# A nanobody against a DinB-like domain-containing protein

The target is a DinB-like domain-containing protein from a Chloroflexota bacterium.

Target sequence: MNIYLVSGMRHQMVAFGARPEDAVAEALASGEVGDWEMPAARAVEPPAGYVLRPARQTIELLQAAMGEGWATLRGRLEGLTDEEFFWEPAPGCWTVHQTADGRWTSDYAEPDPEPPPFTTIGWRLFHVASCKVMYHEYAFGPARLTWDKLPVPHTAAAAITWLEAGHDRLQAALDRLSDADLEELRLTNWGEPWPTWRIFWTMVFHDVHHGAEIGCLRDLYRVLHQSRL

Starting nanobody, numbered sequentially along the chain: QVQLVESGGGLVQAGGSLRLSCAASGFTVRYSKMRWYRQAPGKEREWVAAIQGPGGQTYYADSVKGRFTISRDNAKNTVYLQMNSLKPEDTAVYYCNVRRPPGYWGKVDYWGQGTQVTVSA

Folding the sequences together gives this model.
Amino acid sequence: MNIYLVSGMRHQMVAFGARPEDAVAEALASGEVGDWEMPAARAVEPPAGYVLRPARQTIELLQAAMGEGWATLRGRLEGLTDEEFFWEPAPGCWTVHQTADGRWTSDYAEPDPEPPPFTTIGWRLFHVASCKVMYHEYAFGPARLTWDKLPVPHTAAAAITWLEAGHDRLQAALDRLSDADLEELRLTNWGEPWPTWRIFWTMVFHDVHHGAEIGCLRDLYRVLHQSRL
Amino acid sequence: QVQLVESGGGLVQAGGSLRLSCAASGFTVRYSKMRWYRQAPGKEREWVAAIQGPGGQTYYADSVKGRFTISRDNAKNTVYLQMNSLKPEDTAVYYCNVRRPPGYWGKVDYWGQGTQVTVSA
Repeated sequence: MNIYLVSGMRHQMVAFGARPEDAVAEALASGEVGDWEMPAARAVEPPAGYVLRPARQTIELLQAAMGEGWATLRGRLEGLTDEEFFWEPAPGCWTVHQTADGRWTSDYAEPDPEPPPFTTIGWRLFHVASCKVMYHEYAFGPARLTWDKLPVPHTAAAAITWLEAGHDRLQAALDRLSDADLEELRLTNWGEPWPTWRIFWTMVFHDVHHGAEIGCLRDLYRVLHQSRL
Repeated sequence: QVQLVESGGGLVQAGGSLRLSCAASGFTVRYSKMRWYRQAPGKEREWVAAIQGPGGQTYYADSVKGRFTISRDNAKNTVYLQMNSLKPEDTAVYYCNVRRPPGYWGKVDYWGQGTQVTVSA
């Protein structure tokens, strides 16, 4: 692995590669500068007493975290049944339900209850999926969706399909980004712009946090609903 | 920085009307859940109304349903509370509130300084 100074007409950067053309390819793929005209690379040595190493890109760390958080959440959904989806672990649980006019909605109250209510897996799953949709809509989409217009899936299969679609859209958006993009401010469904990295960080945290809650509910359901108990 | 400034309070006869305003800066009211609270002397602060961010669904305390209307003007970045058929028990300092999304420390509520509403019998 060699260190190269990659130069174009108006730009230079340090890149790493086995050969000059590998370093040029890395520089072009970095997105650090837009107008590489006639790029060339020359090998360089670090100043005496210094060691130069390729930095791990923040985007790679976010991609890894997104994958791990998602795998944890998605793994806990394997084999989820409609009976589990609607199971109420305690009286007064928030769930998804059909209103008098036939529409499906999720339970909500204003002001927020104190203490917070327990929930069904279905409610929790809708919460995670709807947040993925809304964060993507505002940061990367036209910012036109509203909470009252979201579909509310009412089977385990439909809810998982909708969650997967929302996750896939976020993953695709992340995969088009570079480190240079991560500080760009993007709209959120909170009415406050955020750095792009914070949106994905929040989605990773959300998958891990709510995935653990769903997993706990499924473990409890299994223990309480097995006839051997 | 988030700031909320209430105005429009005053003295009004029972059965009268007032419109409160909450001018916001540091965020966009269009997408934010905004709330009105009130506090009568010697009482705890109580929730009055809310307007959801996306979609703008509205919610009201039972004591004000049908008399109060929460709304917003996105061009002015302002939230309103239209208060009709006012009663003496509506006498309070009215506060505007926004809850910001979590950072490392969870959700944070921001409050304005309040505007006094006095309803005489």

All structures and effects described here come from computation, not from experiment.

## Around the target's acidic loop

The first mutant carries Arg99→Gln in the binder's CDR3, and modeling suggests that it gains affinity. Arginine forms a salt bridge with target Asp112, whereas glutamine hydrogen-bonds to it and also rests against target Trp190. Binder Pro54, Pro102 and Tyr104 gain contacts with target Asn189, Trp190 and Trp201, respectively, so the shorter, neutral side chain may let the loops settle closer. This mutant becomes the parent sequence, on which further replacements are made.

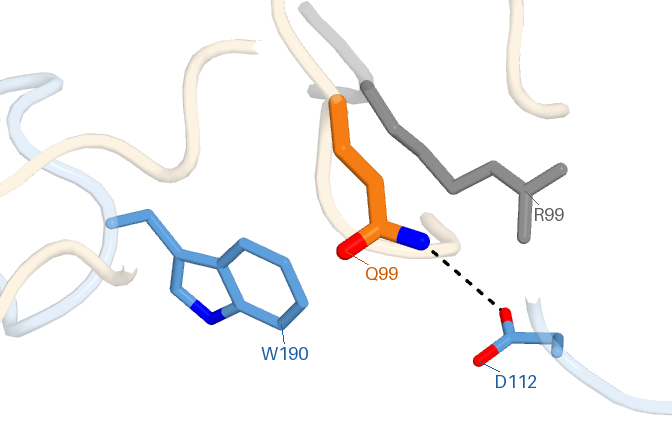
Arg99→Gln beside target Asp112 and Trp190, with the old side chain in gray, the new one in orange and target residues in blue. Only one of the repeated predictions is pictured each time, with dashes for its possible hydrogen bonds; the text goes by what most predictions agree on, which may be fewer bonds.

Per the model, binding after Arg35→Asn in CDR1 moves neither up nor down appreciably. The salt bridge to target Glu110 dwindles to a glancing contact, and binder Gln99 and Pro102 leave target Trp190. Binder Lys33 now lies against Glu110, which may compensate. The parent sequence keeps Arg35.

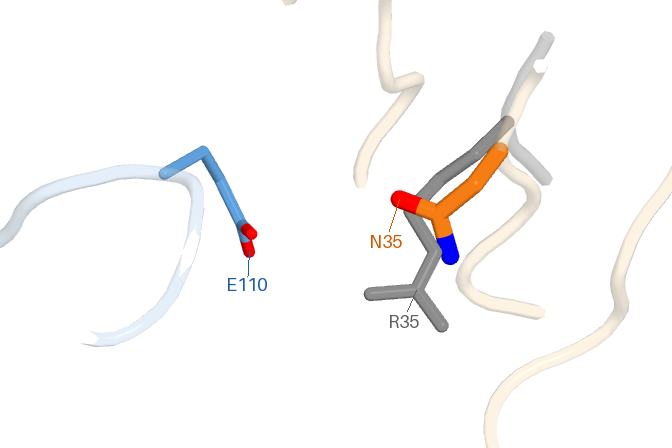
Arg35→Asn beside target Glu110.

Under Thr28→Asp/Ser32→Gly/Gln99→Arg, predicted binding is severely impaired. In the parent sequence, Thr28 and Ser32 of CDR1 hydrogen-bond to the backbone of target Gly191 and Trp190, respectively. The mutant cannot be placed reliably on the target. It lacks the serine hydroxyl and undoes the favorable replacement at position 99, but no single change can be blamed, and none is kept.

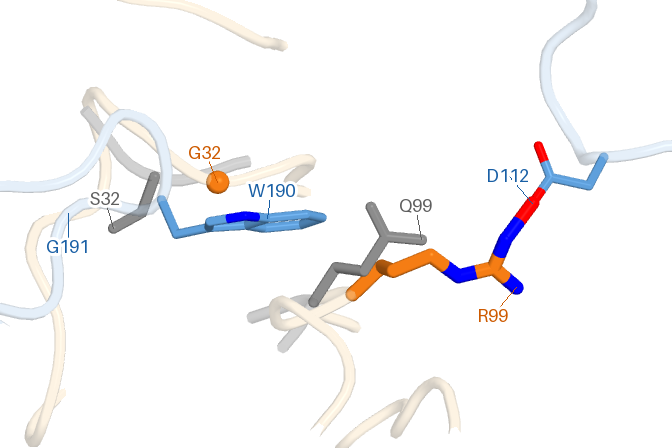
Gln99→Arg and Ser32→Gly with target Asp112, Trp190 and Gly191.

When Tyr59→Arg is introduced into CDR2, modeled binding is weakened. Both side chains lie against target Tyr108 and Glu110, so the contacts do not explain the loss. An aromatic ring may fit this surface better than a flexible cation, despite the nearby acid. Tyr59 stays.

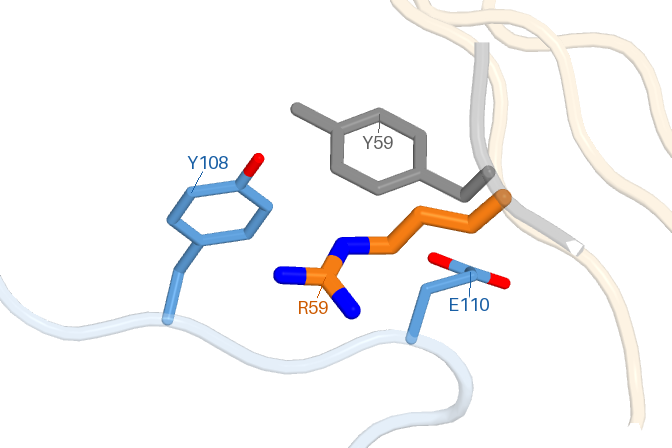
Tyr59→Arg beside target Tyr108 and Glu110.

Following Arg35→Glu, the complex is predicted to show greatly impaired binding, and no dependable arrangement emerges. The replacement puts a negative charge where arginine pairs with target Glu110. Since neutral asparagine is tolerated here, repulsion between the acids is a likelier cause than loss of the salt bridge. Arg35 is again retained.

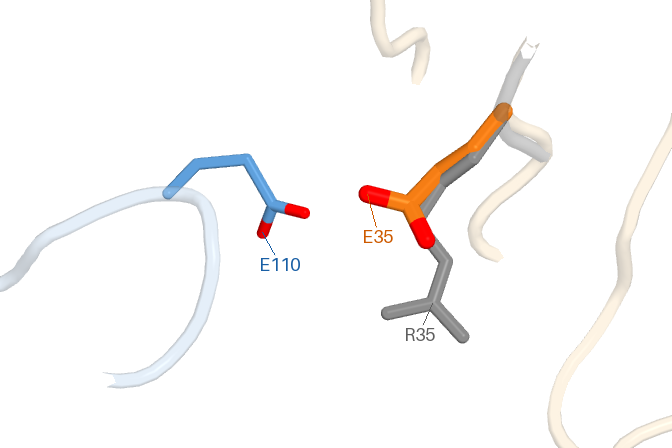
Arg35→Glu, laid onto the pose of the parent sequence, beside target Glu110.

## The CDR2 face and its neighbors

The Tyr31→Ile/Gln52→Glu/Pro54→Ile mutant seems, in the model, to bind less strongly than the parent sequence. In CDR1, Ile31 keeps the tyrosine's contacts with target Tyr138, Leu187 and Gly191. In CDR2, position 52 trades contact with target Trp147 for a hydrogen bond to target Tyr108. Ile54 retains the proline's target partners, Met134, Tyr138, Trp147 and Asn189, and adds Thr146. These contacts offer no clear explanation. The lost aromatic ring, added charge or lost rigidity could each matter, and all three replacements are dropped.

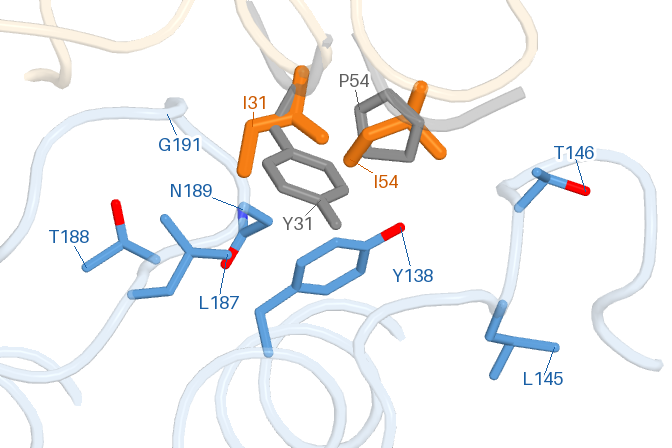
Pro54→Ile and Tyr31→Ile among target residues including Tyr138, Thr146, Leu187, Asn189 and Gly191.

Computed binding under Ala50→Leu is sharply impaired. The alanine's methyl group sits directly against target Glu110, and the mutant has no well-defined position on the target. Leucine probably crowds the glutamate, which also pairs with binder Lys33 and Arg35. Alanine remains.

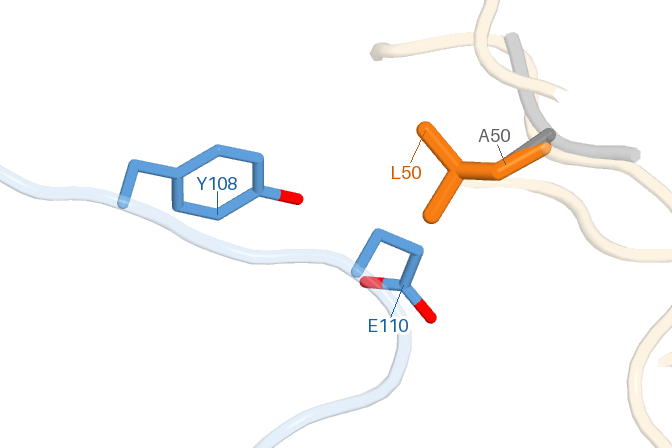
Ala50→Leu beside target Tyr108 and Glu110.

When Pro54→Arg enters the parent sequence, predicted binding is greatly weakened. Proline nestles among target Met134, Tyr138, Trp147 and Asn189, while the mutant yields no trustworthy complex. This largely nonpolar patch probably accommodates a long, charged side chain poorly, and the loop may also depend on proline's rigidity. Pro54 is kept.

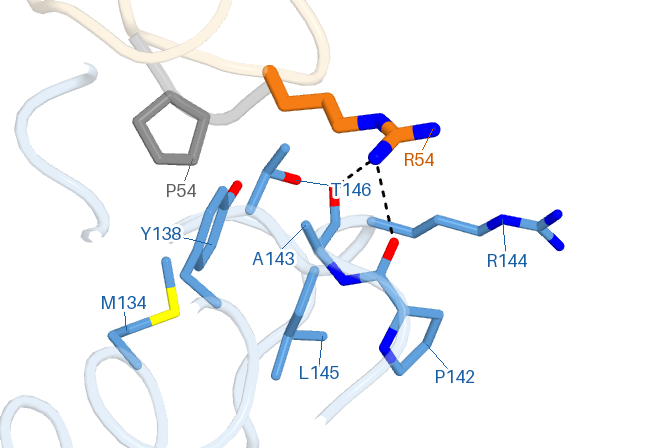
Pro54→Arg with target Met134, Tyr138 and the stretch from Pro142 to Thr146.

## Aromatic and charged contacts of CDR3 and CDR1

Following Tyr104→Arg in CDR3, the modeled complex shows impaired binding. Tyrosine leans on Trp201 in a target helix, but arginine finds no lasting partner. Binder Gln52 and Gln99 also lose touch with target Trp147 and Trp190, respectively, suggesting that the aromatic contact helps seat the wider interface. The replacement is discarded.

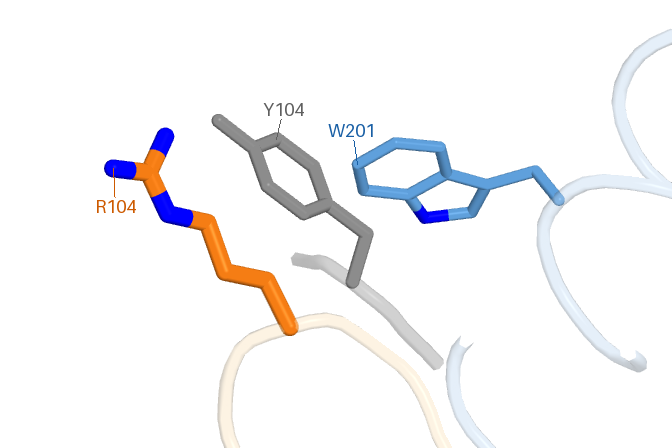
Tyr104→Arg beside target Trp201.

The Lys33→Gly mutant is expected to bind far less strongly than the parent sequence. This CDR1 lysine hydrogen-bonds to target Tyr108 and forms a salt bridge with target Glu110. Glycine can supply neither side-chain interaction and may loosen the backbone, which could explain why no convincing complex forms in the model. Lys33 stays.

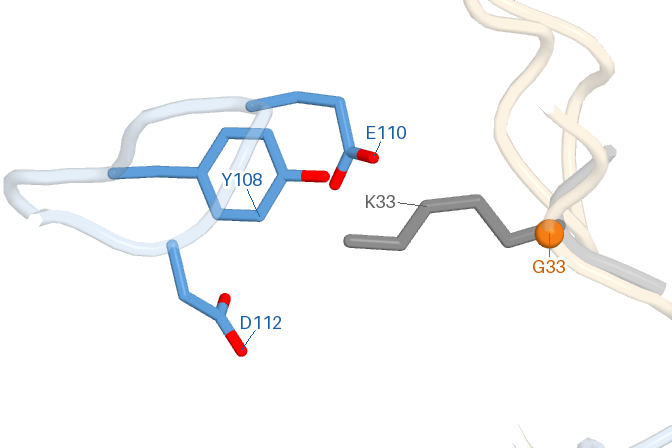
Lys33→Gly with target Tyr108, Glu110 and Asp112.

Per the model, binding after Gly26→Ser/Arg100→Gln/Lys107→Arg moves upward. Position 26 in CDR1 and position 107 in CDR3 have no persistent target partner before or after. Binder Arg100 gives up its salt bridge with target Glu192, and glutamine only grazes that residue and target Trp190. These contacts do not account for the gain, and no replacement can be credited alone. The triple mutant becomes the parent sequence.

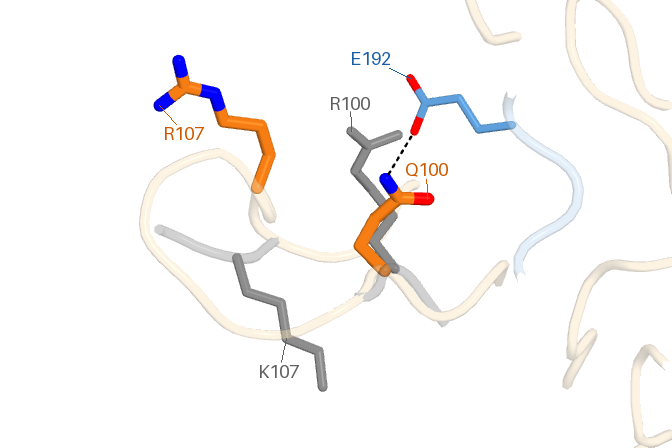
Arg100→Gln and Lys107→Arg with target Glu192.

Under Ser26→Gly/Gln99→Arg/Gln100→Arg, predicted binding is heavily impaired. The restored arginines regain their salt bridges to target Asp112 and Glu192, and binder Tyr31 gains contact with target Gly191, but position 99 leaves target Trp190. Extra salt bridges thus need not improve an interface, perhaps because charged groups are costly to withdraw from water. The parent sequence is unchanged.

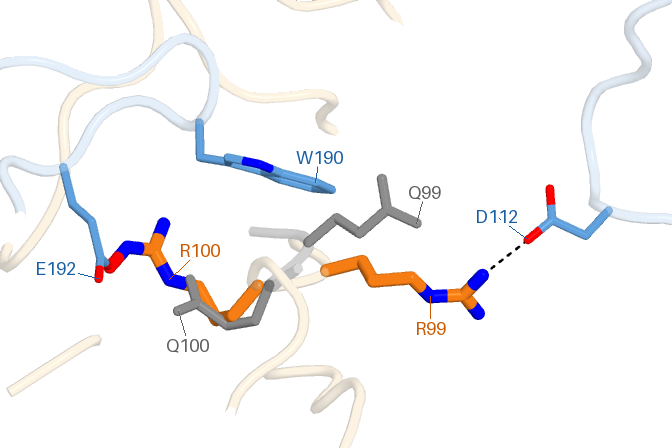
Gln100→Arg and Gln99→Arg with target Asp112, Trp190 and Glu192.

## Around the target's Trp190 loop

When Thr28→Leu/Ser32→Gln/Arg35→Tyr is introduced into CDR1, computed binding is greatly weakened. The original residues hydrogen-bond to the backbone of target Gly191 and Trp190 and pair with target Glu110, while the mutant's placement is uncertain. All three new side chains could disturb the close fit, but their effects cannot be separated. None is carried forward.

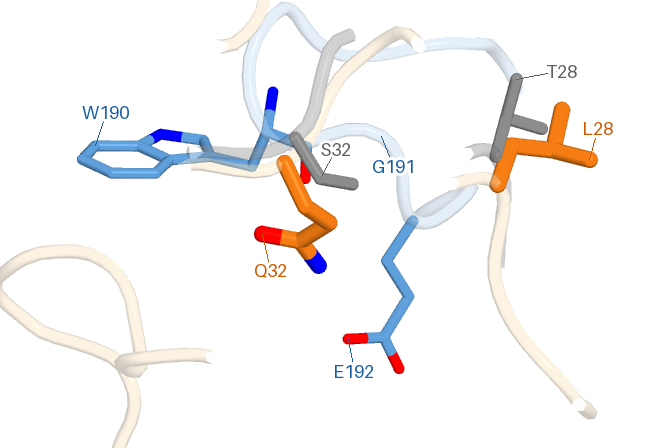
Ser32→Gln and Thr28→Leu with target Trp190, Gly191 and Glu192.

Following Ser32→Phe alone, the complex shows much poorer predicted binding and lacks a reliable geometry. Phenylalanine cannot reproduce serine's hydrogen bond to the backbone of target Trp190, and its ring is probably too large for the space. Ser32 is retained.

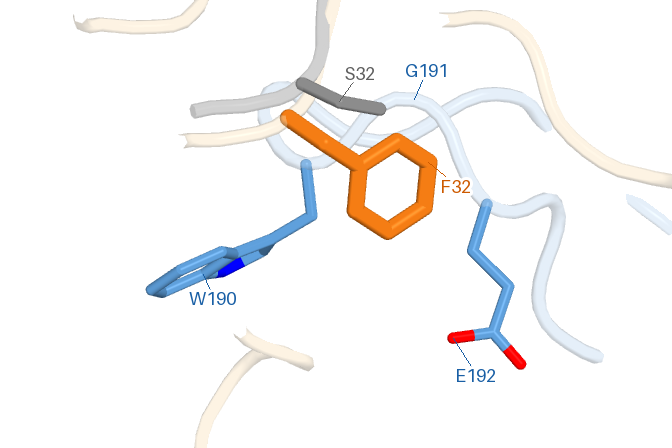
Ser32→Phe beside target Trp190, Gly191 and Glu192.

The Pro101→Gln mutant appears, by prediction, to bind less strongly than the parent sequence. This CDR3 proline touches target Trp190 and Trp194, whereas glutamine reaches only Trp190. Binder Gln100 and Pro102 gain hydrogen bonds to target Trp190 and Arg198, respectively, and binder Tyr104 meets target Phe205. These additions apparently fail to replace a rigid ring lying against both tryptophans, and Pro101 stays.

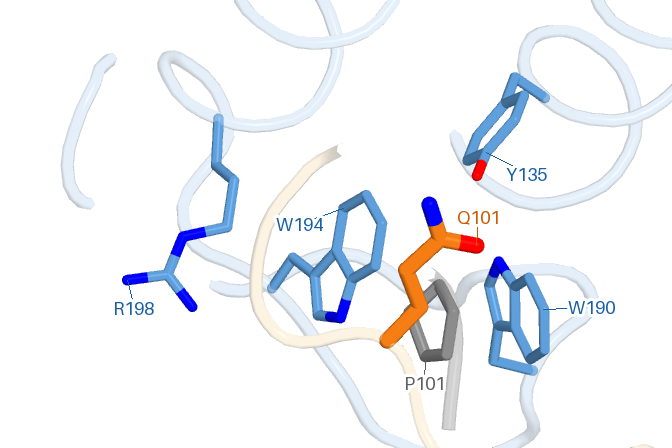
Pro101→Gln with target Tyr135, Trp190, Trp194 and Arg198.

## The interface as a whole

The best design carries Gly26→Ser/Arg99→Gln/Arg100→Gln/Lys107→Arg. It is predicted to bind far better than the starting nanobody, with moderate confidence in the modeled interface.

Final sequence: QVQLVESGGGLVQAGGSLRLSCAASSFTVRYSKMRWYRQAPGKEREWVAAIQGPGGQTYYADSVKGRFTISRDNAKNTVYLQMNSLKPEDTAVYYCNVQQPPGYWGRVDYWGQGTQVTVSA

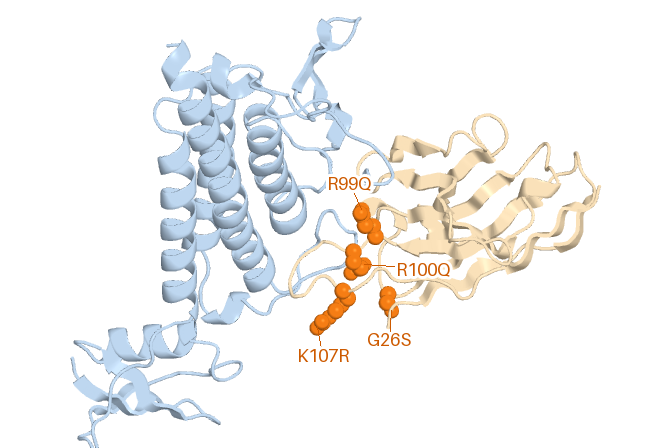
The final complex, with the target in pale blue, the binder in pale orange and the side chains that differ from the start as orange spheres.

Around target Tyr108 and Glu110, the predictions favor a binder with lysine at 33, a small residue at 50 and tyrosine at 59, accompanied by framework Trp47 against target Glu110 and Pro111. Binder position 35 accepts arginine or asparagine. The patch around target Met134, Tyr138 and Trp147 favors compact proline at binder position 54.

Along the target's Trp190 loop, the favored binder offers hydrogen bonds from the Thr28 backbone and the small Ser32, with neutral Gln99 and the rings of Pro101 and Pro102 against the tryptophan. Its Gln100 is supported only together with Ser26 and Arg107. An aromatic CDR3 residue appears to suit target Trp201: Tyr104 makes that contact in the earlier parent sequence, and Trp105 does so in the final design.

The predictions argue against bulk at binder positions 32 and 50, glycine at 33, negative charge at 35, glutamine at 101, and arginine at 54, 59, 99 or 104.